The target was the fertility inhibition protein of Escherichia coli.

Target sequence: MTEQKRPVLTLKRKTEGETPTRSRKTIINVTTPPKWKVKKQKLAEKAAREAELTAKKAQARQALSIYLNLPTLDEAVNTLKPWWPGLFDGDTPRLLACGIRDVLLEDVAQRNIPLSHKKLRRALKAITRSESYLCAMKAGACRYDTEGYVTEHISQEEEVYAAERLDKIRRQNRIKAELQAVLDEQ

Starting nanobody, numbered sequentially along the chain: DVQLVESGGGLVQAGGSLRLSCAASGFTFSDYNMYWGRQAPGKGREWVSFIKWNGDETAYASSVKGRFTISRDNAKNTLYLQMNNLKPEDTALYYCAKQDSKYMPDAPLSWGQGTQVTVSS

Predicted complex (target, then binder):
């Protein structure tokens, strides 16, 4: 199988298109494909790459759809702090008393606070699932009521639970960031 | 799955006492904080009392403090509410509740069906 036999001797049968360059010297270089074949291959490769990216983005969107879409921690603080400043140290949420959700819902009704139950629940969930909140759940740490009084303390079992949940939240946040990077790909 | 069955309600004269029970099944009762709530006719549900999973911390709404006592028996999977010196304004459907997520204060509660308490003057 010699290179000289294959490319050179079949000029007319191998020449499928217009060779825009030198006469017989260009024909002697039979390993160079015609311009129209190179352009066709480039268009096909571009189309295949675009289709692959579109499919990859569609898979990323589907994967992202299973995650809860909560407000940011800053948005949650701004939602709750005007009505219950005792739950916060500056802009930092304190650890919340167990049952605080129902206490706040009742207070919304009693004080006629213009805050929907859905918005309240989502803000609380955003706080308690934040990394900073879970990091603060150490044995002996205090939980606070709406008036800023201590109601209970974090047990060693609660600290273990919080650490496990923190690992889950961190893994979820990494996965979400990776999926979003796919969606941002060009 | 989670079942909470309240009992012990009834009709009682003002100044009287009742003891409510809540039988729990479908979860490890001793791992969860438990609550009592109530709903009077035409009103929203009101938080009444809280007890920690191991029983060593309790809290009460101001309207019942000093008159009501929450307790639990983890060996029997049962929550109790001792109600003393009952008043007509205590008339309500009383519910027990379990926190749906261990140790997360934002979790919704799972409520029982309730037991009626009626206090006549």
């Amino acid at each position: 199988m010699t290179e000289q036999k294959r490319p050179v001797l079949t000029l007319k049968r191998k020449t499928e298109g217009e060779t825009p360059t030198r006469s017989r010297k260009t024909i002697i270089n039979v390993t160079t494909p015609p311009k129209w074949k190179v352009k066709k291959q480039k268009l096909a490769e571009k189309a295949a790459r675009e289709a692959e990216l579109t499919a990859k983005k569609a898979q990323a969107r589907q994967a992202l759809s299973i995650y809860l879409n909560l407000p940011t921690l800053d948005e949650a603080v701004n939602t709750l702090k005007p009505w219950w400043p005792g739950l916060f140290d500056g802009d930092t949420p304190r650890l919340l008393a167990c049952g605080i959700r129902d206490v706040l819902l009742e207070d919304v009704a009693q004080r006629n606070i213009p805050l929907s139950h859905k918005k309240l629940r989502r803000a609380l969930k955003a706080i308690t699932r934040s990394e900073s909140y879970l990091c603060a759940m150490k044995a002996g740490a205090c939980r606070y009521d709406t008036e800023g009084y201590v109601t209970e303390h974090i047990s060693q079992e609660e600290e273990v639970y919080a650490a496990e949940r923190l690992d889950k939240i961190r893994r979820q946040n990494r996965i979400k960031a990776e999926l979003q990077a796919v969606l941002d790909e060009q | 799955d989670v079942q909470l069955v309240e009992s012990g309600g009834g009709l009682v004269q003002a100044g009287g006492s009742l003891r409510l029970s809540c039988a729990a099944s479908g979860f490890t009762f001793s791992d969860y904080n438990m609550y009592w709530g109530r709903q009077a006719p035409g009103k929203g549900r009101e938080w009444v009392s809280f007890i920690k999973w191991n029983g060593d911390e309790t809290a009460y709404a101001s309207s019942v403090k000093g008159r009501f006592t929450i307790s639990r028996d983890n060996a029997k999977n049962t929550l109790y509410l001792q109600m003393n010196n009952l008043k007509p304004e205590d008339t309500a459907l009383y519910y027990c509740a379990k926190q749906d997520s261990k140790y997360m204060p934002d979790a919704p509660l799972s409520w029982g069906q309730g037991t009626q308490v009626t206090v006549s003057s």

Every structure and outcome described here reflects a computational prediction of the interface rather than a laboratory measurement.

## Variant 1: Trp53 and Met104

Two binder mutations were combined: Trp53 to Arg in CDR2 and Met104 to Arg in CDR3. Trp53 had only grazed target Glu157, whereas Met104 had rested against target Thr128, Tyr161 and Arg165. When both were introduced into the starting design, predicted binding improved, and this variant became the template for further mutation.

Arg53 formed a salt bridge with Glu157, and binder Lys52 gained one with target Glu152, while Arg104 kept only marginal contact with Tyr161. Better charge pairing with this acidic patch was a plausible cause, although the mutations were not tested separately.

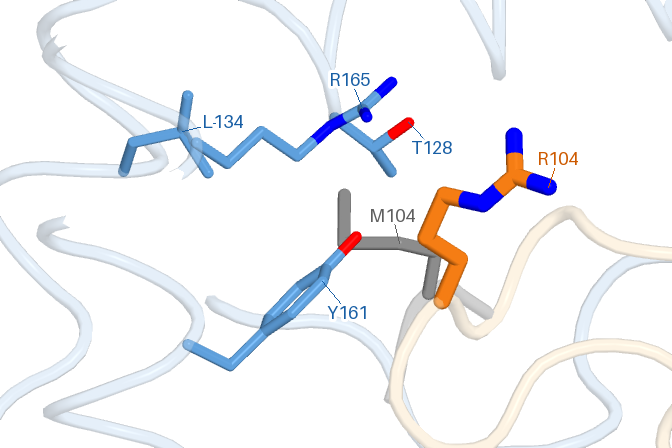
Met104 to Arg beside target Thr128, Tyr161 and Arg165, with the old side chain gray, the new one orange and target residues blue. The close-ups each come from a single predicted structure, whose polar contacts are dashed; the text counts only contacts that most of the models share.

## Variant 2: Asp100 and Ala107

In CDR3, Asp100 to His altered a residue with no stable target contact, and Ala107 to Ser one that brushed target Arg101. The resulting nanobody was predicted to bind about as tightly as the template, which was retained.

His100 found no steady partner, and Ser107 only skimmed target Arg101 and Asp102. Both positions appeared peripheral, although binder Gln99 gained a hydrogen bond to the backbone of target Gly99.

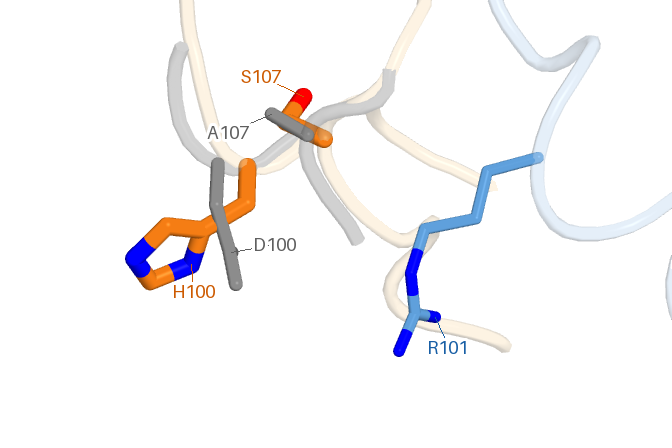
Ala107 to Ser and Asp100 to His, shown with target Arg101.

## Variant 3: Pro105

Binder Pro105, in CDR3, lay against target Leu96 and Thr128. Upon mutation of Pro105 to Tyr, the complex was predicted to form about as readily, and the template stood.

The tyrosine contacted target Ala97, Cys98 and Arg143 and hydrogen-bonded to Glu152 and Glu158. Neighbouring binder Tyr103, however, lost its backbone hydrogen bond to Arg143 and its packing against Glu158, so gains and losses may have cancelled.

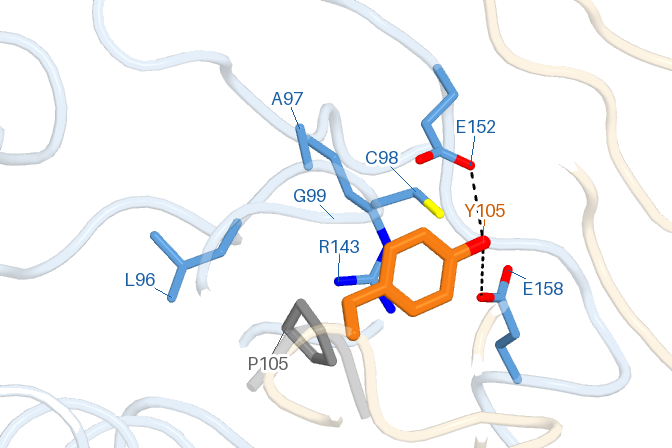
Pro105 to Tyr among target Leu96, Cys98, Arg143, Glu152 and Glu158.

## Variant 4: Phe50 and Tyr103

The binder was changed by Phe50 to Tyr in CDR2 and Tyr103 to Phe in CDR3. Phe50 had contacted target Glu152, while Tyr103 had lain against target Glu158 and Tyr161, its backbone bonded to Arg143. Predicted binding was impaired, and neither mutation was kept.

Tyr50 added a hydrogen bond to Glu152, but binder Lys52 lost its salt bridge there. Phe103 preserved the ring packing without the bond to Arg143. Competition for Glu152, or removal of a hydroxyl beside acidic residues, could have been responsible.

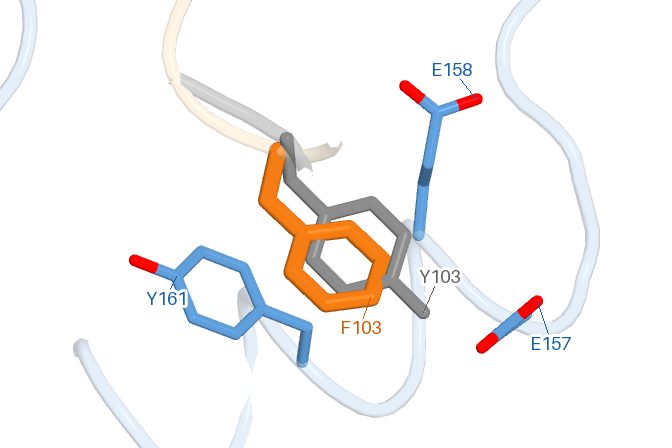
Tyr103 to Phe beside target Glu157, Glu158 and Tyr161.

## Variant 5: Arg104

Arg104 to Asp reversed the charge of a binder residue that scarcely reached target Tyr161. When it was introduced into the template, modelled binding weakened, and the mutation was discarded.

Asp104 nevertheless formed salt bridges with target Arg129 and Arg165 and a hydrogen bond to Tyr161. Nearby, binder Tyr103 lost its bond to target Arg143, and binder Asp106 its packing against target Thr128. The new pairings may have shifted the loop, but the contacts did not clearly explain the result.

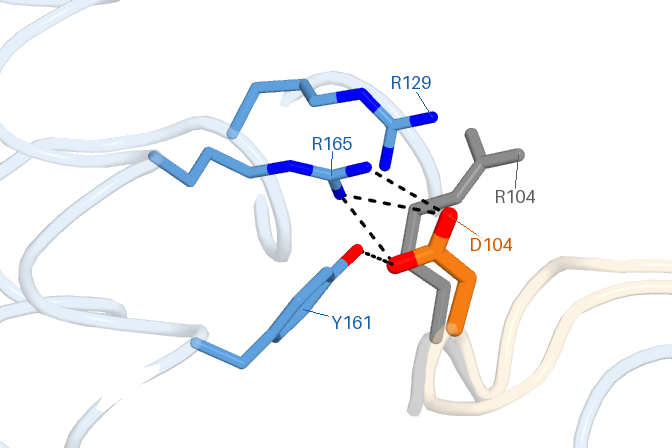
Arg104 to Asp with target Arg129, Tyr161 and Arg165.

## Variant 6: Tyr35 and Asp106

Tyr35 to Phe in CDR1 was evaluated with Asp106 to Thr in CDR3. Tyr35 had covered target Cys98 and Gly99; Asp106 had contacted target Leu124 and hydrogen-bonded to Thr128. The product was a tighter predicted binder and became the template.

Phe35 kept the same partners, Thr106 retained only Leu124, and contact with target Arg143 passed from binder Tyr103 to Pro105. A less polar ring may have suited the Cys98 surface, although this variant could not apportion the gain.

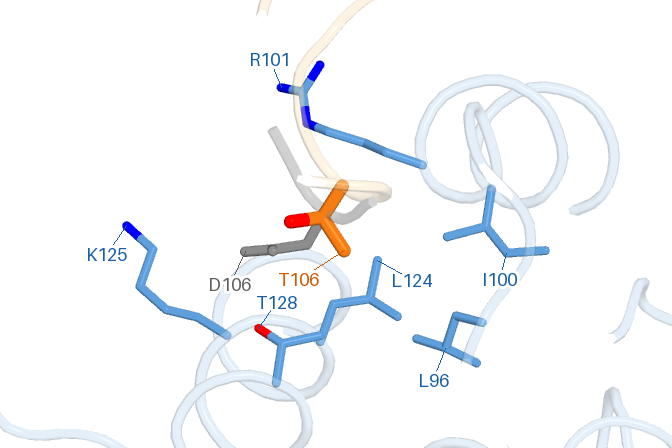
Asp106 to Thr near target Leu124, Lys125 and Thr128.

## Variant 7: Glu57

Binder Glu57, in CDR2, hydrogen-bonded to target His153 but sat against the similarly charged target Glu152. Upon mutation of Glu57 to Gln, the complex was predicted to form more readily, and the change entered the template.

Gln57 contacted both residues and kept the bond to the His153 backbone, although binder Lys52 lost its own. The neutral amide probably relieved charge repulsion while preserving side-chain size and hydrogen bonding.

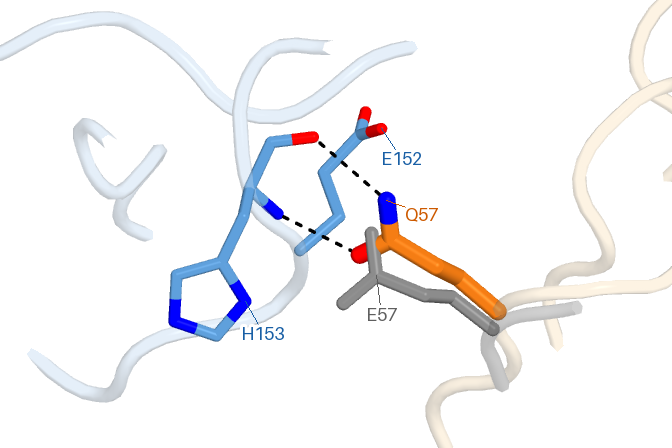
Glu57 to Gln beside target Glu152 and His153.

## Variant 8: Pro105

The updated template was changed by Pro105 to Tyr. Here the proline nestled against target Leu96, Cys98 and Arg143, with main-chain hydrogen bonds to Gly99 and Ile100. A large impairment of predicted binding followed, and proline was retained.

Tyr105 again bonded to target Glu158, but gave up Leu96 and Ile100. Binder Thr106 also left target Leu124, and binder Leu109 lost its backbone bond to target Asp102. A bulky ring tolerated in variant 3 apparently disrupted the loop once it was seated differently.

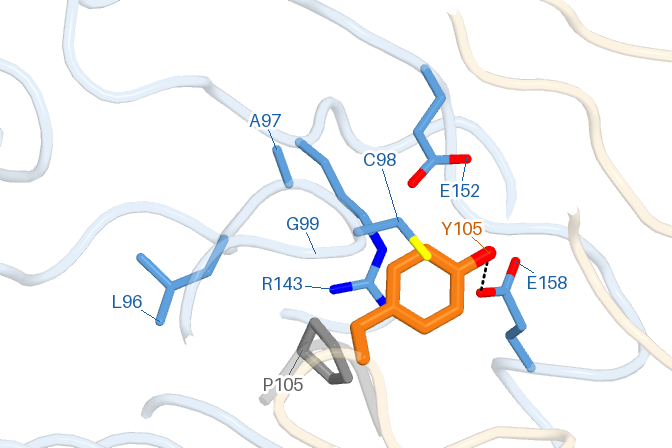
Pro105 to Tyr with target Leu96, Cys98, Gly99, Arg143 and Glu158.

## Variant 9: Arg104

Binder Arg104 still made only glancing contact with target Tyr161. When Arg104 to Val was introduced, computed binding was essentially unchanged, and the template was kept.

Valine touched Tyr161 just as lightly. The positive charge here thus seemed dispensable, pointing indirectly to Arg53 as the more useful mutation in variant 1.

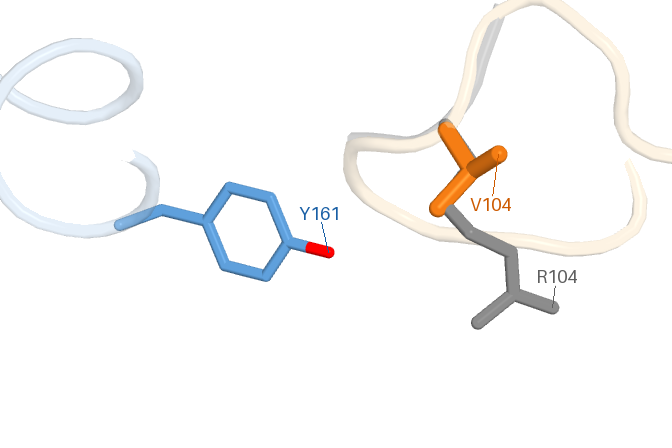
Arg104 to Val beside target Tyr161.

## Variant 10: Arg53 and Gln57

Arg53 to Phe and Gln57 to Lys were evaluated together in CDR2. Arg53 had paired with target Glu157, and Gln57 had engaged target Glu152 and His153. The resulting nanobody was predicted to bind far more loosely than the template and was set aside.

No reliable binding geometry emerged, so new contacts could not be assigned. Loss of the Glu157 salt bridge was a plausible cause, but Lys57 may also have contributed.

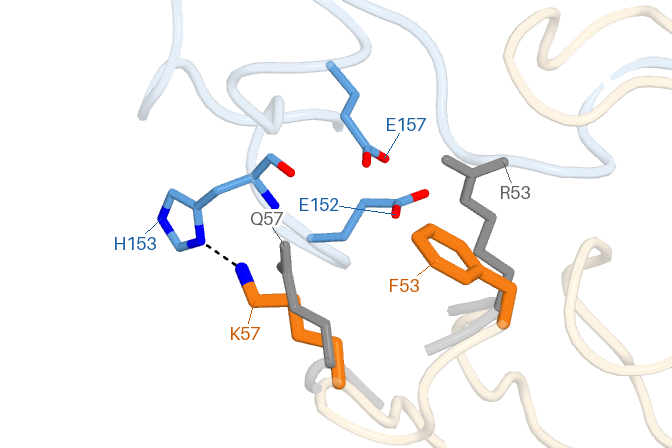
Gln57 to Lys and Arg53 to Phe with target Glu152, His153 and Glu157.

## Variant 11: Thr58 and Gln99

Thr58 in CDR2 lightly touched target Thr151, and Gln99 in CDR3 leaned on target Cys98. Upon mutation of Thr58 to Ser and Gln99 to Thr, the complex was predicted to form much less readily, and both were dropped.

The binder could not be placed with confidence, leaving no contacts to explain the result. A short, branched threonine might have failed to reach Cys98 or altered the base of CDR3.

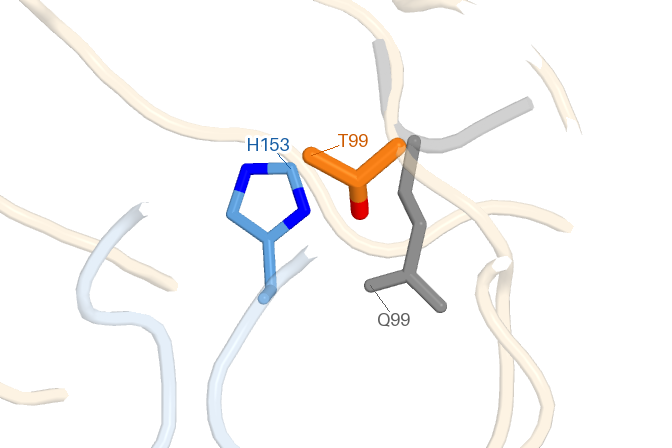
Gln99 to Thr with target His153, the old binder superimposed on the new pose.

## Variant 12: Arg53 and Leu109

The binder was changed by Arg53 to His and, in CDR3, Leu109 to Arg. Arg53 had bridged to target Glu157, while Leu109 had lain over target Gly99 and Asp102, bonding to the latter through its backbone. Predicted binding was severely impaired, and the template remained.

The modelled orientation was again uncertain. Histidine, shorter and mostly neutral, would probably replace arginine poorly, consistent with variant 10, although the loss of leucine packing could equally have mattered.

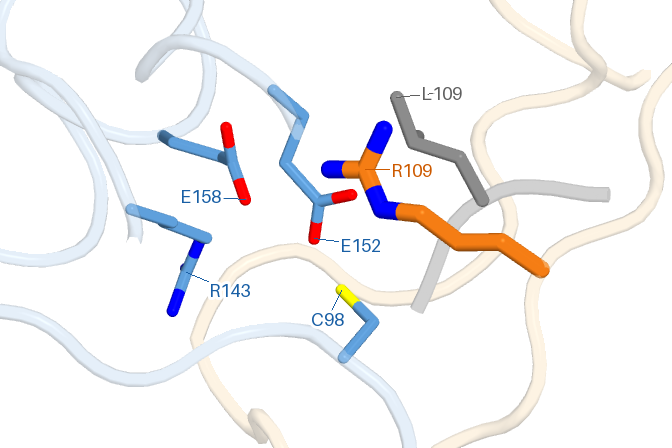
Leu109 to Arg with target Cys98, Arg143, Glu152 and Glu158, the old binder superimposed on the new pose.

## Variant 13: Lys52 and Thr106

Lys52 to Ala in CDR2 was paired with Thr106 to Asn in CDR3. Lys52 had formed salt bridges with target Glu152 and Glu158, and Thr106 had contacted target Leu124. When both were introduced, predicted binding stayed much the same, and neither was adopted.

Ala52 made no lasting contact, whereas Asn106 kept Leu124 and hydrogen-bonded to target Thr128. Either this gain offset the lost salt bridges, or those bridges contributed less than their appearance suggested.

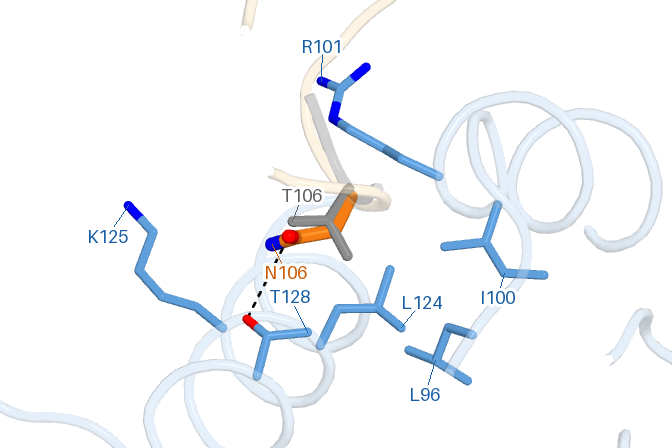
Thr106 to Asn near target Leu124, Lys125 and Thr128.

## Variant 14: Thr106

Thr106 to Asp was evaluated alone, restoring the binder's starting residue where threonine had contacted only target Leu124. The resulting nanobody was predicted to bind more tightly than the template and replaced it.

Asp106 kept Leu124 and regained packing and hydrogen bonding with target Thr128, the likely source of the improvement. This suggested that variant 6 had benefited from Phe35 in spite of Thr106.

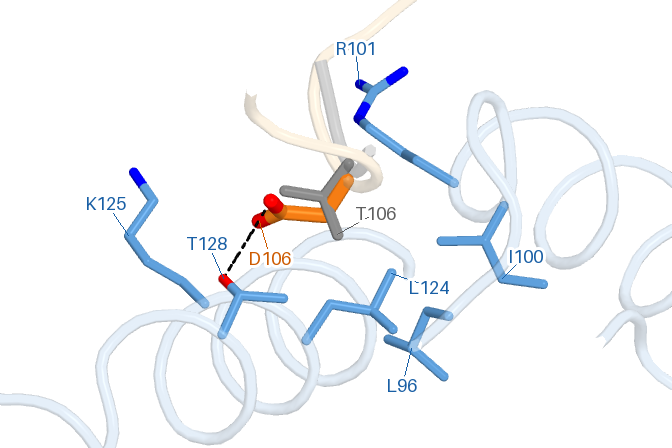
Thr106 to Asp near target Leu124, Lys125 and Thr128.

## The final design and the target's preferences

Variant 14 was the best design overall, with far better predicted binding than the start. It carried Tyr35 to Phe, Trp53 to Arg, Glu57 to Gln and Met104 to Arg.

Final sequence: DVQLVESGGGLVQAGGSLRLSCAASGFTFSDYNMFWGRQAPGKGREWVSFIKRNGDQTAYASSVKGRFTISRDNAKNTLYLQMNNLKPEDTALYYCAKQDSKYRPDAPLSWGQGTQVTVSS

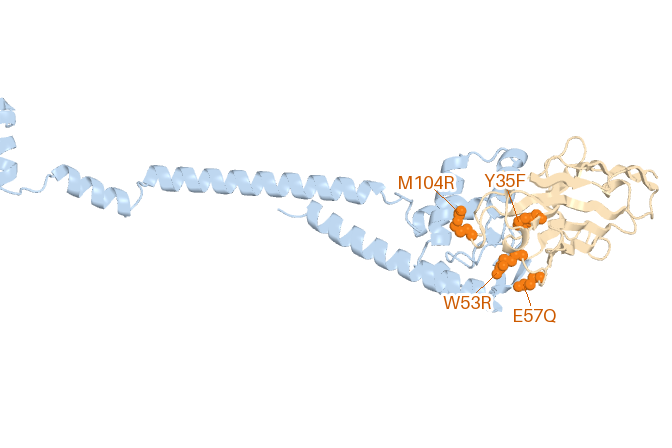
The final complex, with the target pale blue, the binder pale orange and side chains that differ from the start as orange spheres.

The predictions favored a CDR2 that complemented the target's acidic patch, with arginine at binder position 53 facing Glu157 and a neutral amide at 57 beside Glu152. Against target Leu96, Cys98 and Gly99, they favored nonpolar binder residues: Phe35, Pro105 and probably Leu109. Elsewhere in CDR3, aspartate was preferred to threonine at 106, where it bonded to target Thr128, while position 104 accepted arginine or valine.

The changes to avoid, on these predictions, were an acidic residue at binder position 57 or 104 and tyrosine at 105 in the later template. Replacing binder Phe50, Arg53, Thr58, Gln99, Tyr103 or Leu109 also appeared risky, although each was tested only alongside another mutation.